# Reading a Minibinder Against a Mite Glutathione S-Transferase

## The starting design and how it sits

Our target is a glutathione S-transferase from the mite *Oppiella nova*, one of a family of enzymes that attach glutathione to other molecules. Everything here, structures and binding changes alike, is a computational model's prediction; nothing has been observed at the bench.

Target sequence: MTTKLYLNYSSPFCRSVLFVAKHLGIDLHEVNVDLVDKQQLRPEFLKLNPRHTLPTLEDEGVVIWESRAIIQYLCNKYGRNSQLYPTDPAERAKVDMVLDFDLGTLAPALKAVRITKLVTNNSTKGAKPTEQQLTTLKDSLTVLDSMIGKNGGYSAGKHLTIADLSLIPQFLTVTTEELADYMHVRHWYSEITAKEMPYFDEINSMAVKSIEDRTRRLTERADKS

The binder is a 63-residue minibinder: one helix, then three strands, then a short tail.

Starting design: MSEALRKFLEEQAEELAEALLANPKEKRLRVAVADKDGNAYVIIARKDKDGKHVKVHVFDWPE

Computed backbone of the complex, before any changes:
């Protein structure tokens, strides 16, 4: 009966699971894992997930890590009447293709740029994304923009799927200006979060709060040295 | 930590310290960097009381 999610709101991968759970009406028992205190490295958690990663799901004796595997599981088990993860082979293949593109290409490219902006509140100099990182991101965004355009406003098909819900949390700090050349991505982010994700603002605000808390606590450690 | 990663982080920390020293109005700078494998780190540079020396700290940022 209890579906338990070990999470931290600062992780976009945890938020993709929260989005899918909210969309399906699944009540999650949320267990916060304090990443500053390194609770994911404690023996009890390592027994559960030896990769010591978040999110980690425990549901009726099944333990799953990897956010994309978790959202697929939730749809297959609890989302039988939802089109978030279609059962038609061709439609499902398109969702899986976007999830794999996200995992192997887009998420790494966004991470390199996104983390710099999210934590670096006052930095005007110092570490910046390399030219290679920026080129990889531009190539990835060009591919995503094309896919959304061809699908009429969705990443993997003609309606909302777990592909969209996996991608969206990763754009937390990407500005409208930075998406100026990617009109389909910009419109997709705005339209889907406003019209199809009533839970978005609450979860997103908790993400911002979590990131600010982690940054503040690390700064305090540096100041006390 | 591999030698390559250590050298990368030391170079990033050094650049941040130089940027902070070049900015007389700032007492602290923070940056986030990622290694080639996508692991994220936060580097915090802080001026000491005399404003002539910088302390630098590197923290993991698991995502």
């Amino acid at each position: 009966m209890t579906t338990k999610l070990y999470l931290n709101y600062s992780s976009p991968f945890c938020r993709s699971v929260l989005f899918v759970a909210k969309h399906l009406g699944i009540d999650l028992h949320e267990v916060n894992v304090d990443l500053v205190d390194k609770q994911q490295l404690r023996p009890e958690f390592l027994k559960l997930n030896p990769r010591h990663t978040l999110p980690t799901l425990e549901d009726e004796g099944v333990v799953i890590w990897e956010s994309r595997a978790i959202i697929q599981y939730l749809c297959n088990k609890y989302g039988r009447n939802s089109q978030l993860y279609p059962t038609d082979p061709a439609e499902r293949a398109k969702v899986d293709m976007v999830l794999d593109f996200d995992l192997g290409t887009l998420a790494p490219a966004l991470k390199a740029v996104r983390i710099t902006k999210l934590v670096t509140n006052n930095s005007t100099k110092g570490a910046k994304p390399t030219e290679q990182q920026l080129t990889t991101l531009k190539d990835s965004l060009t591919v995503l923009d094309s896919m959304i355009g061809k699908n009429g406003g969705y990443s993997a098909g003609k309606h909302l799927t777990i592909a969209d819900l996996s991608l969206i949390p990763q754009f937390l700090t990407v500005t409208t200006e930075e998406l100026a050349d990617y009109m389909h991505v910009r419109h997709w982010y705005s339209e889907i979060t406003a019209k199809e994700m009533p839970y978005f603002d609450e979860i997103n605000s908790m993400a911002v709060k979590s990131i600010e808390d982690r940054t503040r606590r690390l700064t305090e450690r540096a100041d006390k040295s | 930590m591999s030698e390559a990663l250590r050298k990368f982080l030391e170079e990033q920390a050094e650049e941040l310290a130089e940027a902070l020293l070049a900015n007389p109005k700032e007492k602290r700078l923070r940056v986030a960097v990622a290694d080639k494998d996508g692991n994220a780190y936060v580097i915090i540079a802080r001026k000491d009381k005399d404003g002539k020396h910088v302390k630098v700290h590197v923290f993991d940022w698991p995502e």

The strands and tail do most of the touching. In the middle, the binder's A32, A40, V42 and W61 lie against the target's I115 and V119, on one helix. The binder's I44 and F59 meet a second target helix around L218 and A222. Charged pairs sit at the edges: binder R28 and R46 with target D223, and binder E63 with target R114. Binder P62 rests on target L35.

Each variant is compared with the parent sequence, meaning the best design so far.

## D35S/D37E

This double substitution is predicted to bind more tightly than the starting design, so it becomes the parent sequence. Residue 35 ends the first strand and 37 sits in the loop after it. Neither touches the target steadily, before or after. Elsewhere, the binder's R46 trades its salt bridge with D223 for a side-chain hydrogen bond to the backbone of A222, and E63 no longer packs against K111. These contacts don't explain the gain, and the two substitutions can't be credited separately.

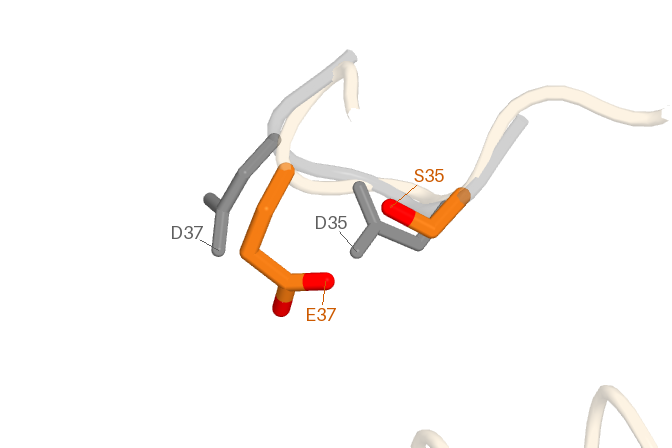
Close-up of D35S/D37E, with the old side chains gray and the new ones orange; no target residue, which would be blue, is close enough to be drawn. Only one of the repeated predictions is pictured each time, with dashes for its possible hydrogen bonds; the discussion ignores those that don't recur across predictions.

## R46H

On the second strand, R46H leaves predicted binding about level, and the parent sequence stays. The arginine side chain hydrogen-bonds to the backbone of the target's A222 and S225 and lies against D223. Histidine keeps only the A222 bond. Both side chains are polar, which may be enough at this edge.

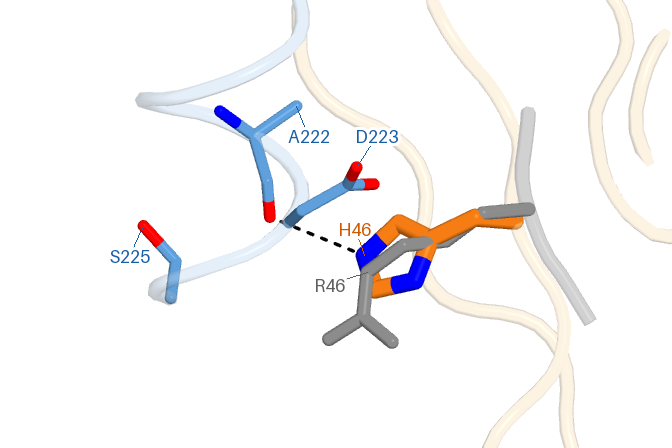
Close-up of R46H near the target's A222, D223 and S225.

## L29Y

L29Y, on the first strand, is predicted to bind far more weakly than the parent sequence, which is kept. Leucine packs against the target's T124. The model can't place the tyrosine reliably, so its contacts can't be read. The larger, aromatic side chain may simply be hard to fit here.

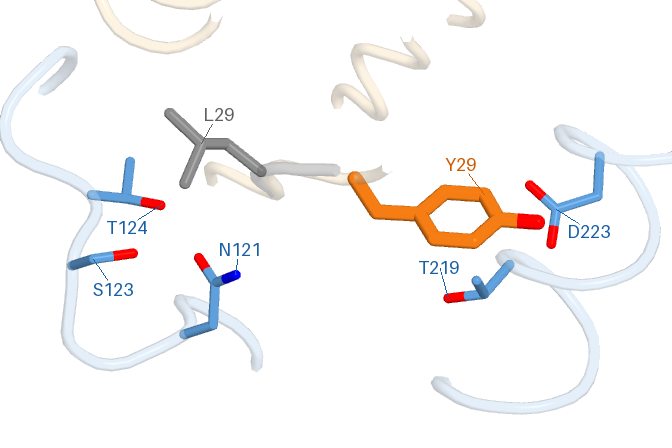
Close-up of L29Y, laid onto the earlier design's pose, near the target's N121, S123, T124, T219 and D223.

## L29E/E63R

Here the same leucine becomes glutamate while E63, in the tail, becomes arginine. The pair is predicted to be very harmful, and the parent sequence stands. Neither new side chain is placed reliably. What is lost is clearer: L29's packing on T124, and E63's salt bridge with the target's R114. An arginine at 63 would put positive charge near positive charge, a plausible cost, but the pair doesn't show which substitution does the damage.

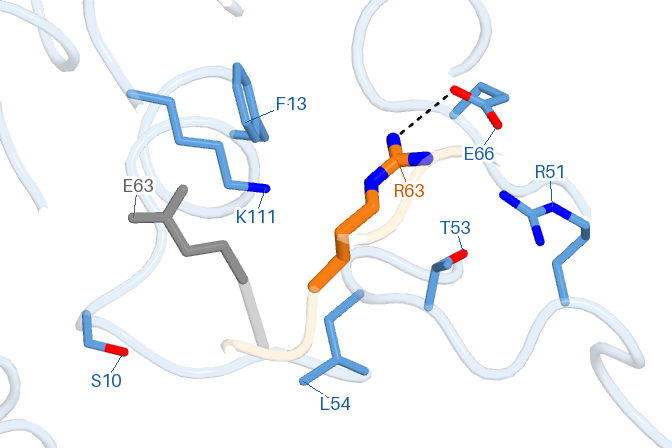
Close-up of E63R from this double variant, near the target's S10, F13, R51, T53, L54, E66 and K111.

## V33A/R46G

Two side chains shrink on neighboring strands, V33 to alanine and R46 to glycine, and computed binding goes down. The parent sequence is retained. V33 makes only light contact with the target's I115 and A127, and alanine makes none that lasts. Glycine at 46 gives up every contact arginine had with A222, S225 and D223. With no side chain, it can't replace them, which likely contributes. Still, the two losses come together and can't be weighed apart.

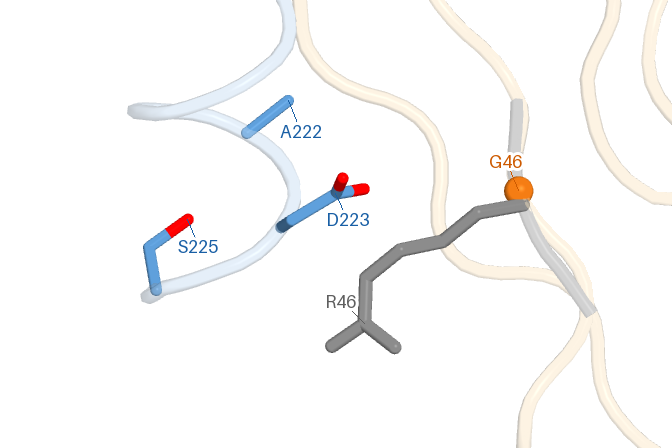
Close-up of R46G from this double variant, near the target's A222, D223 and S225.

## P62H

In the tail, P62H is predicted to impair binding, and the parent sequence carries on. That is a surprise on contacts alone. Histidine still packs on the target's L35, keeps the backbone hydrogen bond to R214, and adds a side-chain hydrogen bond to Q40. Nothing in the contact list accounts for the loss.

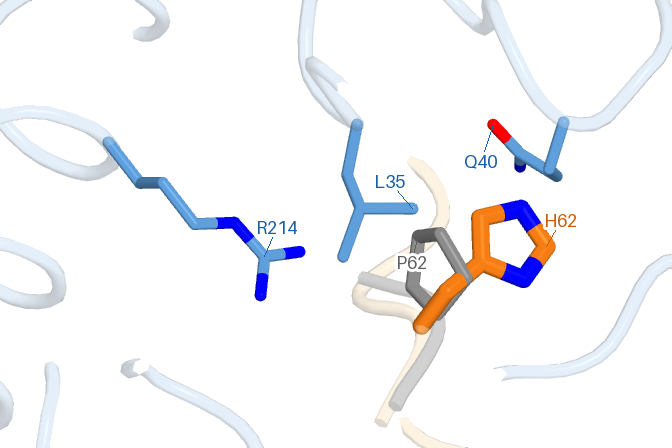
Close-up of P62H near the target's L35, Q40 and R214.

## E63W

Next door, E63W takes computed binding sharply down, so the parent sequence remains. The tryptophan isn't short of contacts: it packs against the target's P12, F13, K111, R114 and I115. But glutamate's salt bridge with R114 is gone, as is its backbone hydrogen bond to S11. Probably the added surface doesn't make up for the lost negative charge beside R114.

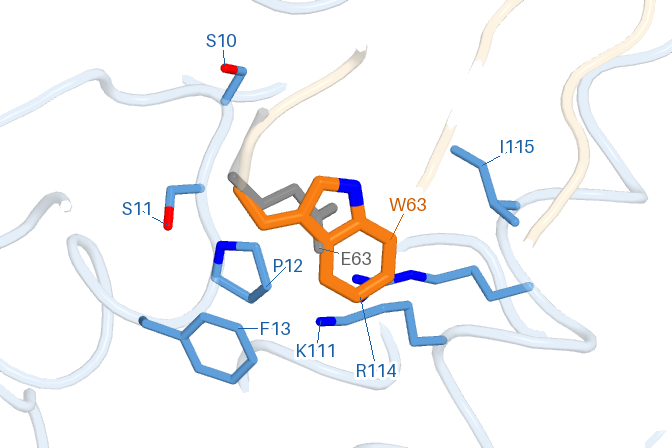
Close-up of E63W near the target's S10, S11, P12, F13, K111, R114 and I115.

## E26R/P62T

E26R, in the loop before the first strand, is paired with P62T in the tail. Predicted binding is weaker, and the parent sequence holds. Residue 26 only brushes the target either way, at S123 before and N121 after. Threonine at 62 keeps the backbone hydrogen bond to R214 but no longer packs on L35. That lost nonpolar contact may matter, though the pairing leaves the cause open.

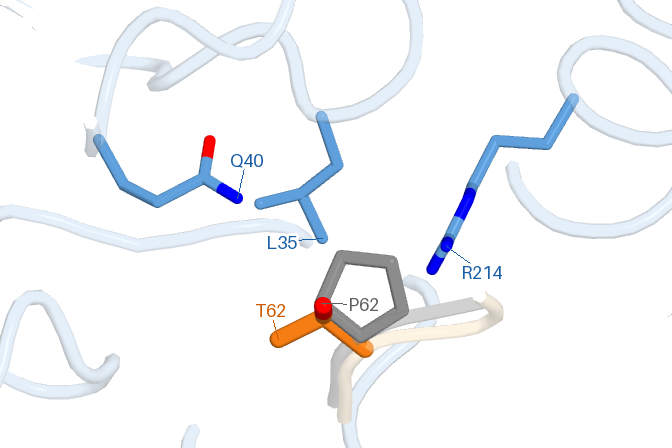
Close-up of P62T from this double variant, near the target's L35, Q40 and R214.

## F59L

On the third strand, F59L is predicted to bind much more weakly, and the parent sequence is unchanged. Phenylalanine packs on three target residues, L218, R221 and A222; leucine reaches only L218. The binder's V42 also loses its contact with L218, even as R46 regains a salt bridge with D223. Leucine is nonpolar too, so the likely shortfall is size and the aromatic ring.

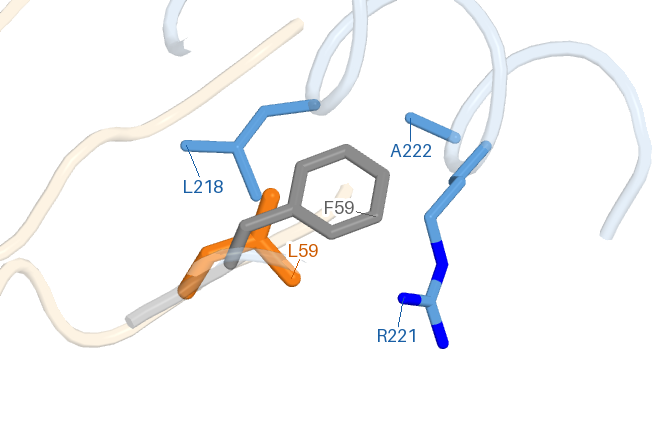
Close-up of F59L near the target's L218, R221 and A222.

## Q12F/P62E

Q12F, on the helix, comes with P62E in the tail, and the pair is predicted to impair binding severely. The parent sequence stays in place. Phenylalanine at 12 firms up a light contact with the target's A127. Glutamate at 62 loses the packing on L35 but gains a side-chain hydrogen bond to Q40. Swapping a nonpolar residue for a charged one beside L35 is a possible cost, though the two substitutions aren't separated.

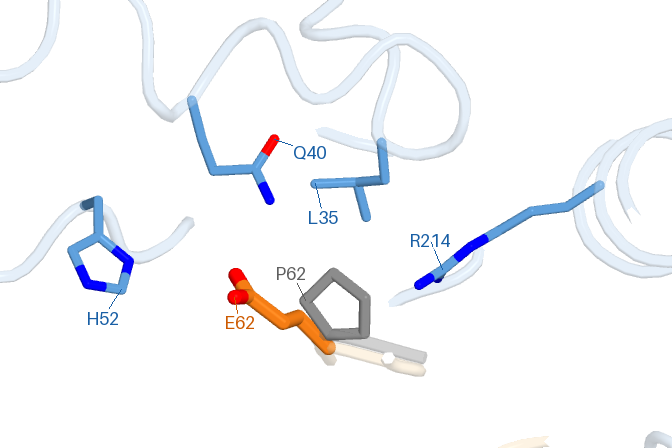
Close-up of P62E from this double variant, near the target's L35, Q40, H52 and R214.

## D60R

D60R, at the end of the third strand, is predicted to be very harmful, leaving the parent sequence as it is. The aspartate has no steady contact with the target, and the arginine isn't placed reliably. The charge is reversed, but the contacts don't say why that should cost so much.

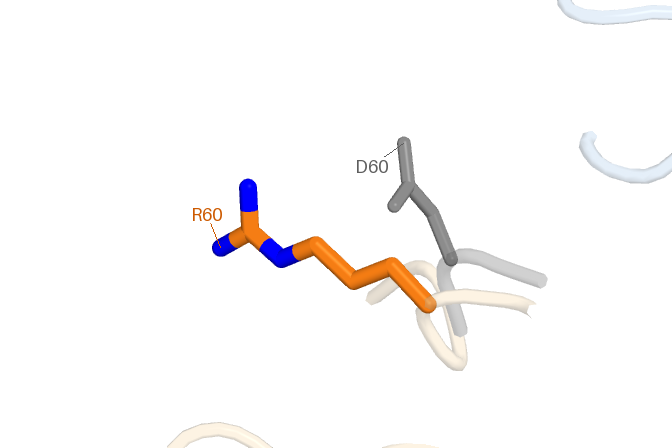
Close-up of D60R, with no target residue close enough to be drawn.

## R30T

R30T, on the first strand, is predicted to be harmless: no real change, and the parent sequence is kept. The arginine side chain hydrogen-bonds to the backbone of the target's V119 and packs on T215, while its own backbone bonds to N121. The shorter threonine instead packs on V119, where the binder's W61 no longer does. That new contact may offset what is lost.

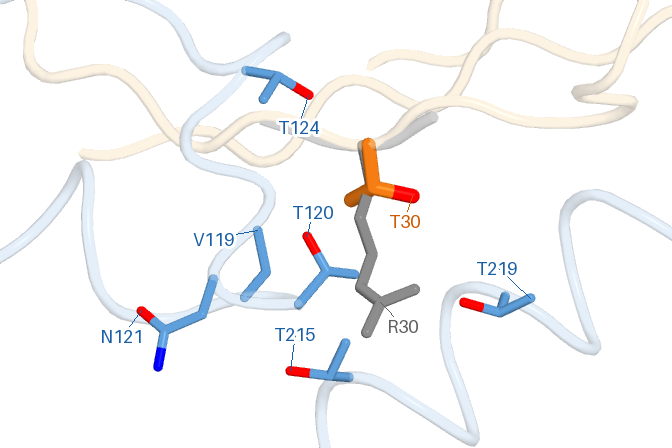
Close-up of R30T near the target's V119, T120, N121, T124, T215 and T219.

## G38R

At the start of the second strand, G38R is predicted to bind more weakly, and the parent sequence persists. The backbone hydrogen bond to the target's K111 survives, and the arginine even forms a salt bridge with E66. So the contacts look richer while the prediction gets worse, and they don't tell us why.

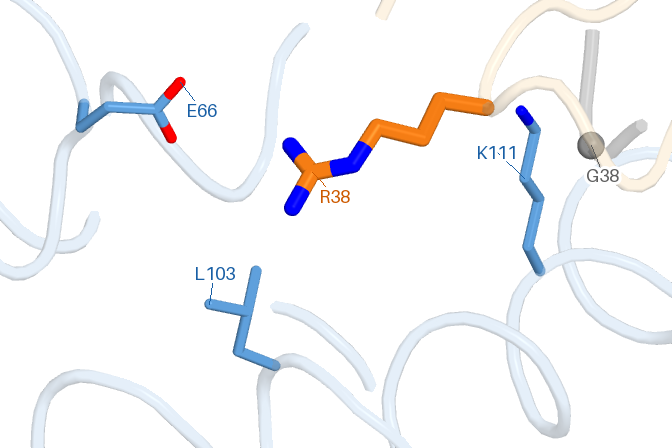
Close-up of G38R near the target's E66, L103 and K111.

## R28K

R28K, on the first strand, barely moves the computed binding, and the parent sequence remains. Lysine keeps the salt bridge with the target's D223 and the packing on T219. The simplest reading is that a positive charge is what counts here.

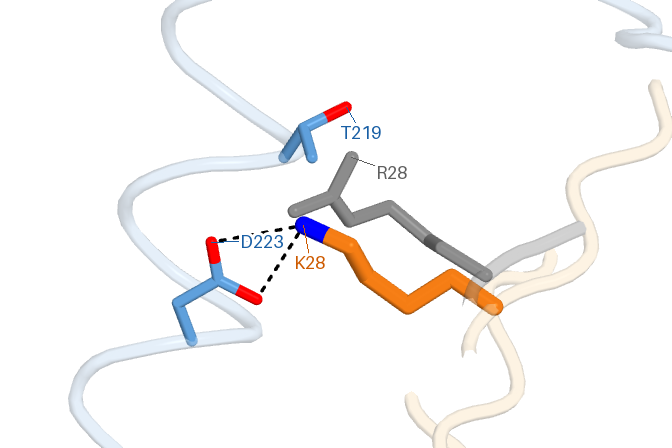
Close-up of R28K near the target's T219 and D223.

## L29I

Back at 29, L29I is predicted to bind about as well as the parent sequence, which stays. Leucine's packing on T124 becomes light contact with N121, N122 and T124. Isoleucine is as nonpolar as leucine and similar in size, which probably explains the tolerance.

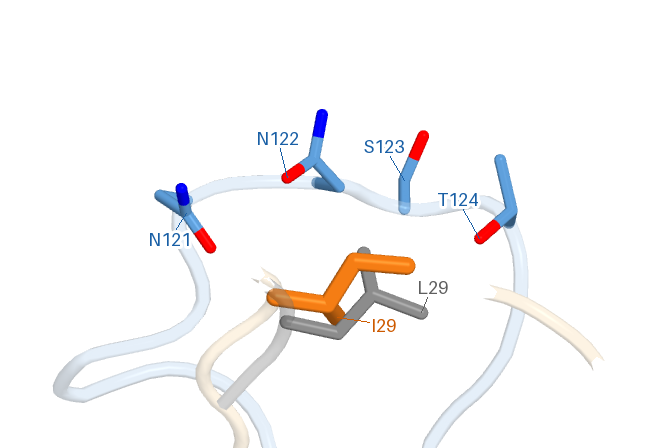
Close-up of L29I near the target's N121, N122, S123 and T124.

## A34V

Near the end of the first strand, A34V is predicted to improve binding, and it becomes the new parent sequence. Alanine only grazes the target's K111, A112 and Q133. Valine packs firmly on K111, A112 and I115. The slightly larger nonpolar side chain likely fills space that alanine leaves open.

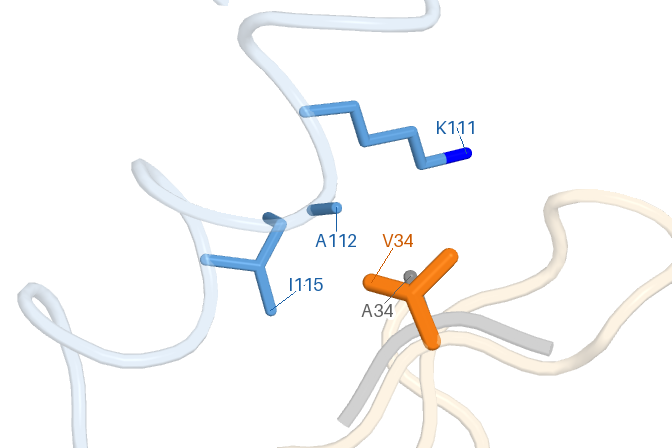
Close-up of A34V near the target's K111, A112 and I115.

## R30I/A32G

With V34 now in place, R30I and A32G go in together on the same strand, and predicted binding holds steady; the parent sequence is not replaced. Both positions drop to light contact. The hydrogen bonds from residue 30 to V119 and N121 disappear, as do those from A32's backbone to T116 and T120. The contacts alone would suggest a loss, so they don't explain this result.

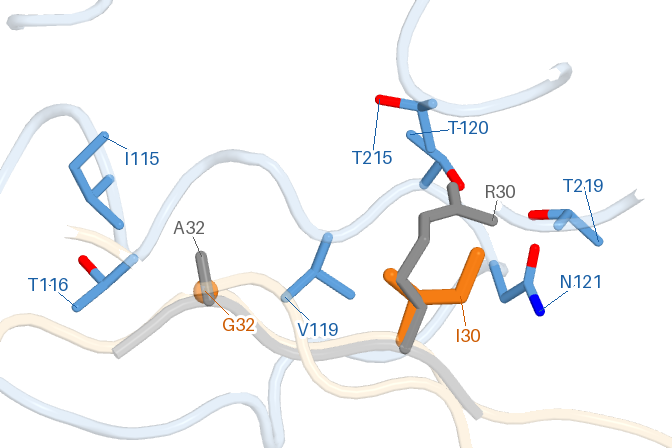
Close-up of R30I/A32G near the target's I115, T116, V119, T120, N121, T215 and T219.

## The final design

The best design carries D35S, D37E and A34V, and is predicted to bind far more tightly than the starting design.

Final design: MSEALRKFLEEQAEELAEALLANPKEKRLRVAVVSKEGNAYVIIARKDKDGKHVKVHVFDWPE

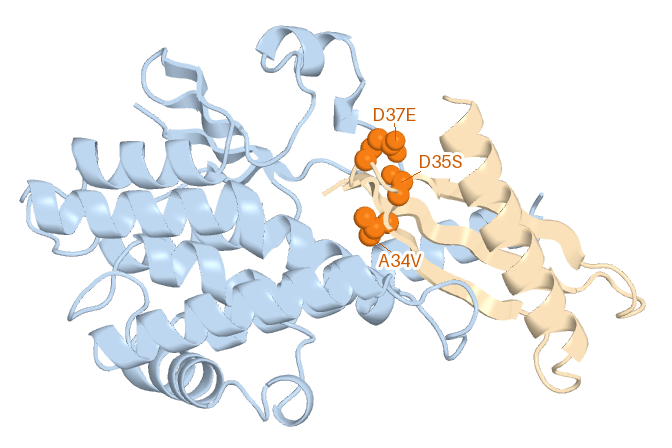
The whole final complex, target pale blue and binder pale orange, with the side chains that differ from the start as orange spheres.

## What this target wants from a binder

The predictions favor a nonpolar center with charges at its rim. At 34, valine is preferred to alanine against K111, A112 and I115. At 59, keep the phenylalanine on L218, R221 and A222. W61, V42 and I44 also line this nonpolar surface, but they are never varied, so their importance is only inferred.

At the rim, 28 wants a positive charge facing D223, and 63 seems to want a negative one facing R114: tryptophan alone is costly there, and arginine fares badly in a pair. Position 46 accepts arginine or histidine; glycine appears only in a weaker pair.

Keep proline at 62. Histidine alone is worse, and threonine and glutamate come in pairs that are also worse. Keep glycine at 38 and aspartate at 60, even without a clear reason. At 29, leucine or isoleucine serves; avoid tyrosine, and probably glutamate. Position 30 is forgiving. Serine at 35 with glutamate at 37 helps as a pair.

The broader caution is that extra contacts don't guarantee stronger predicted binding: E63W and G38R both gain some and still fall behind.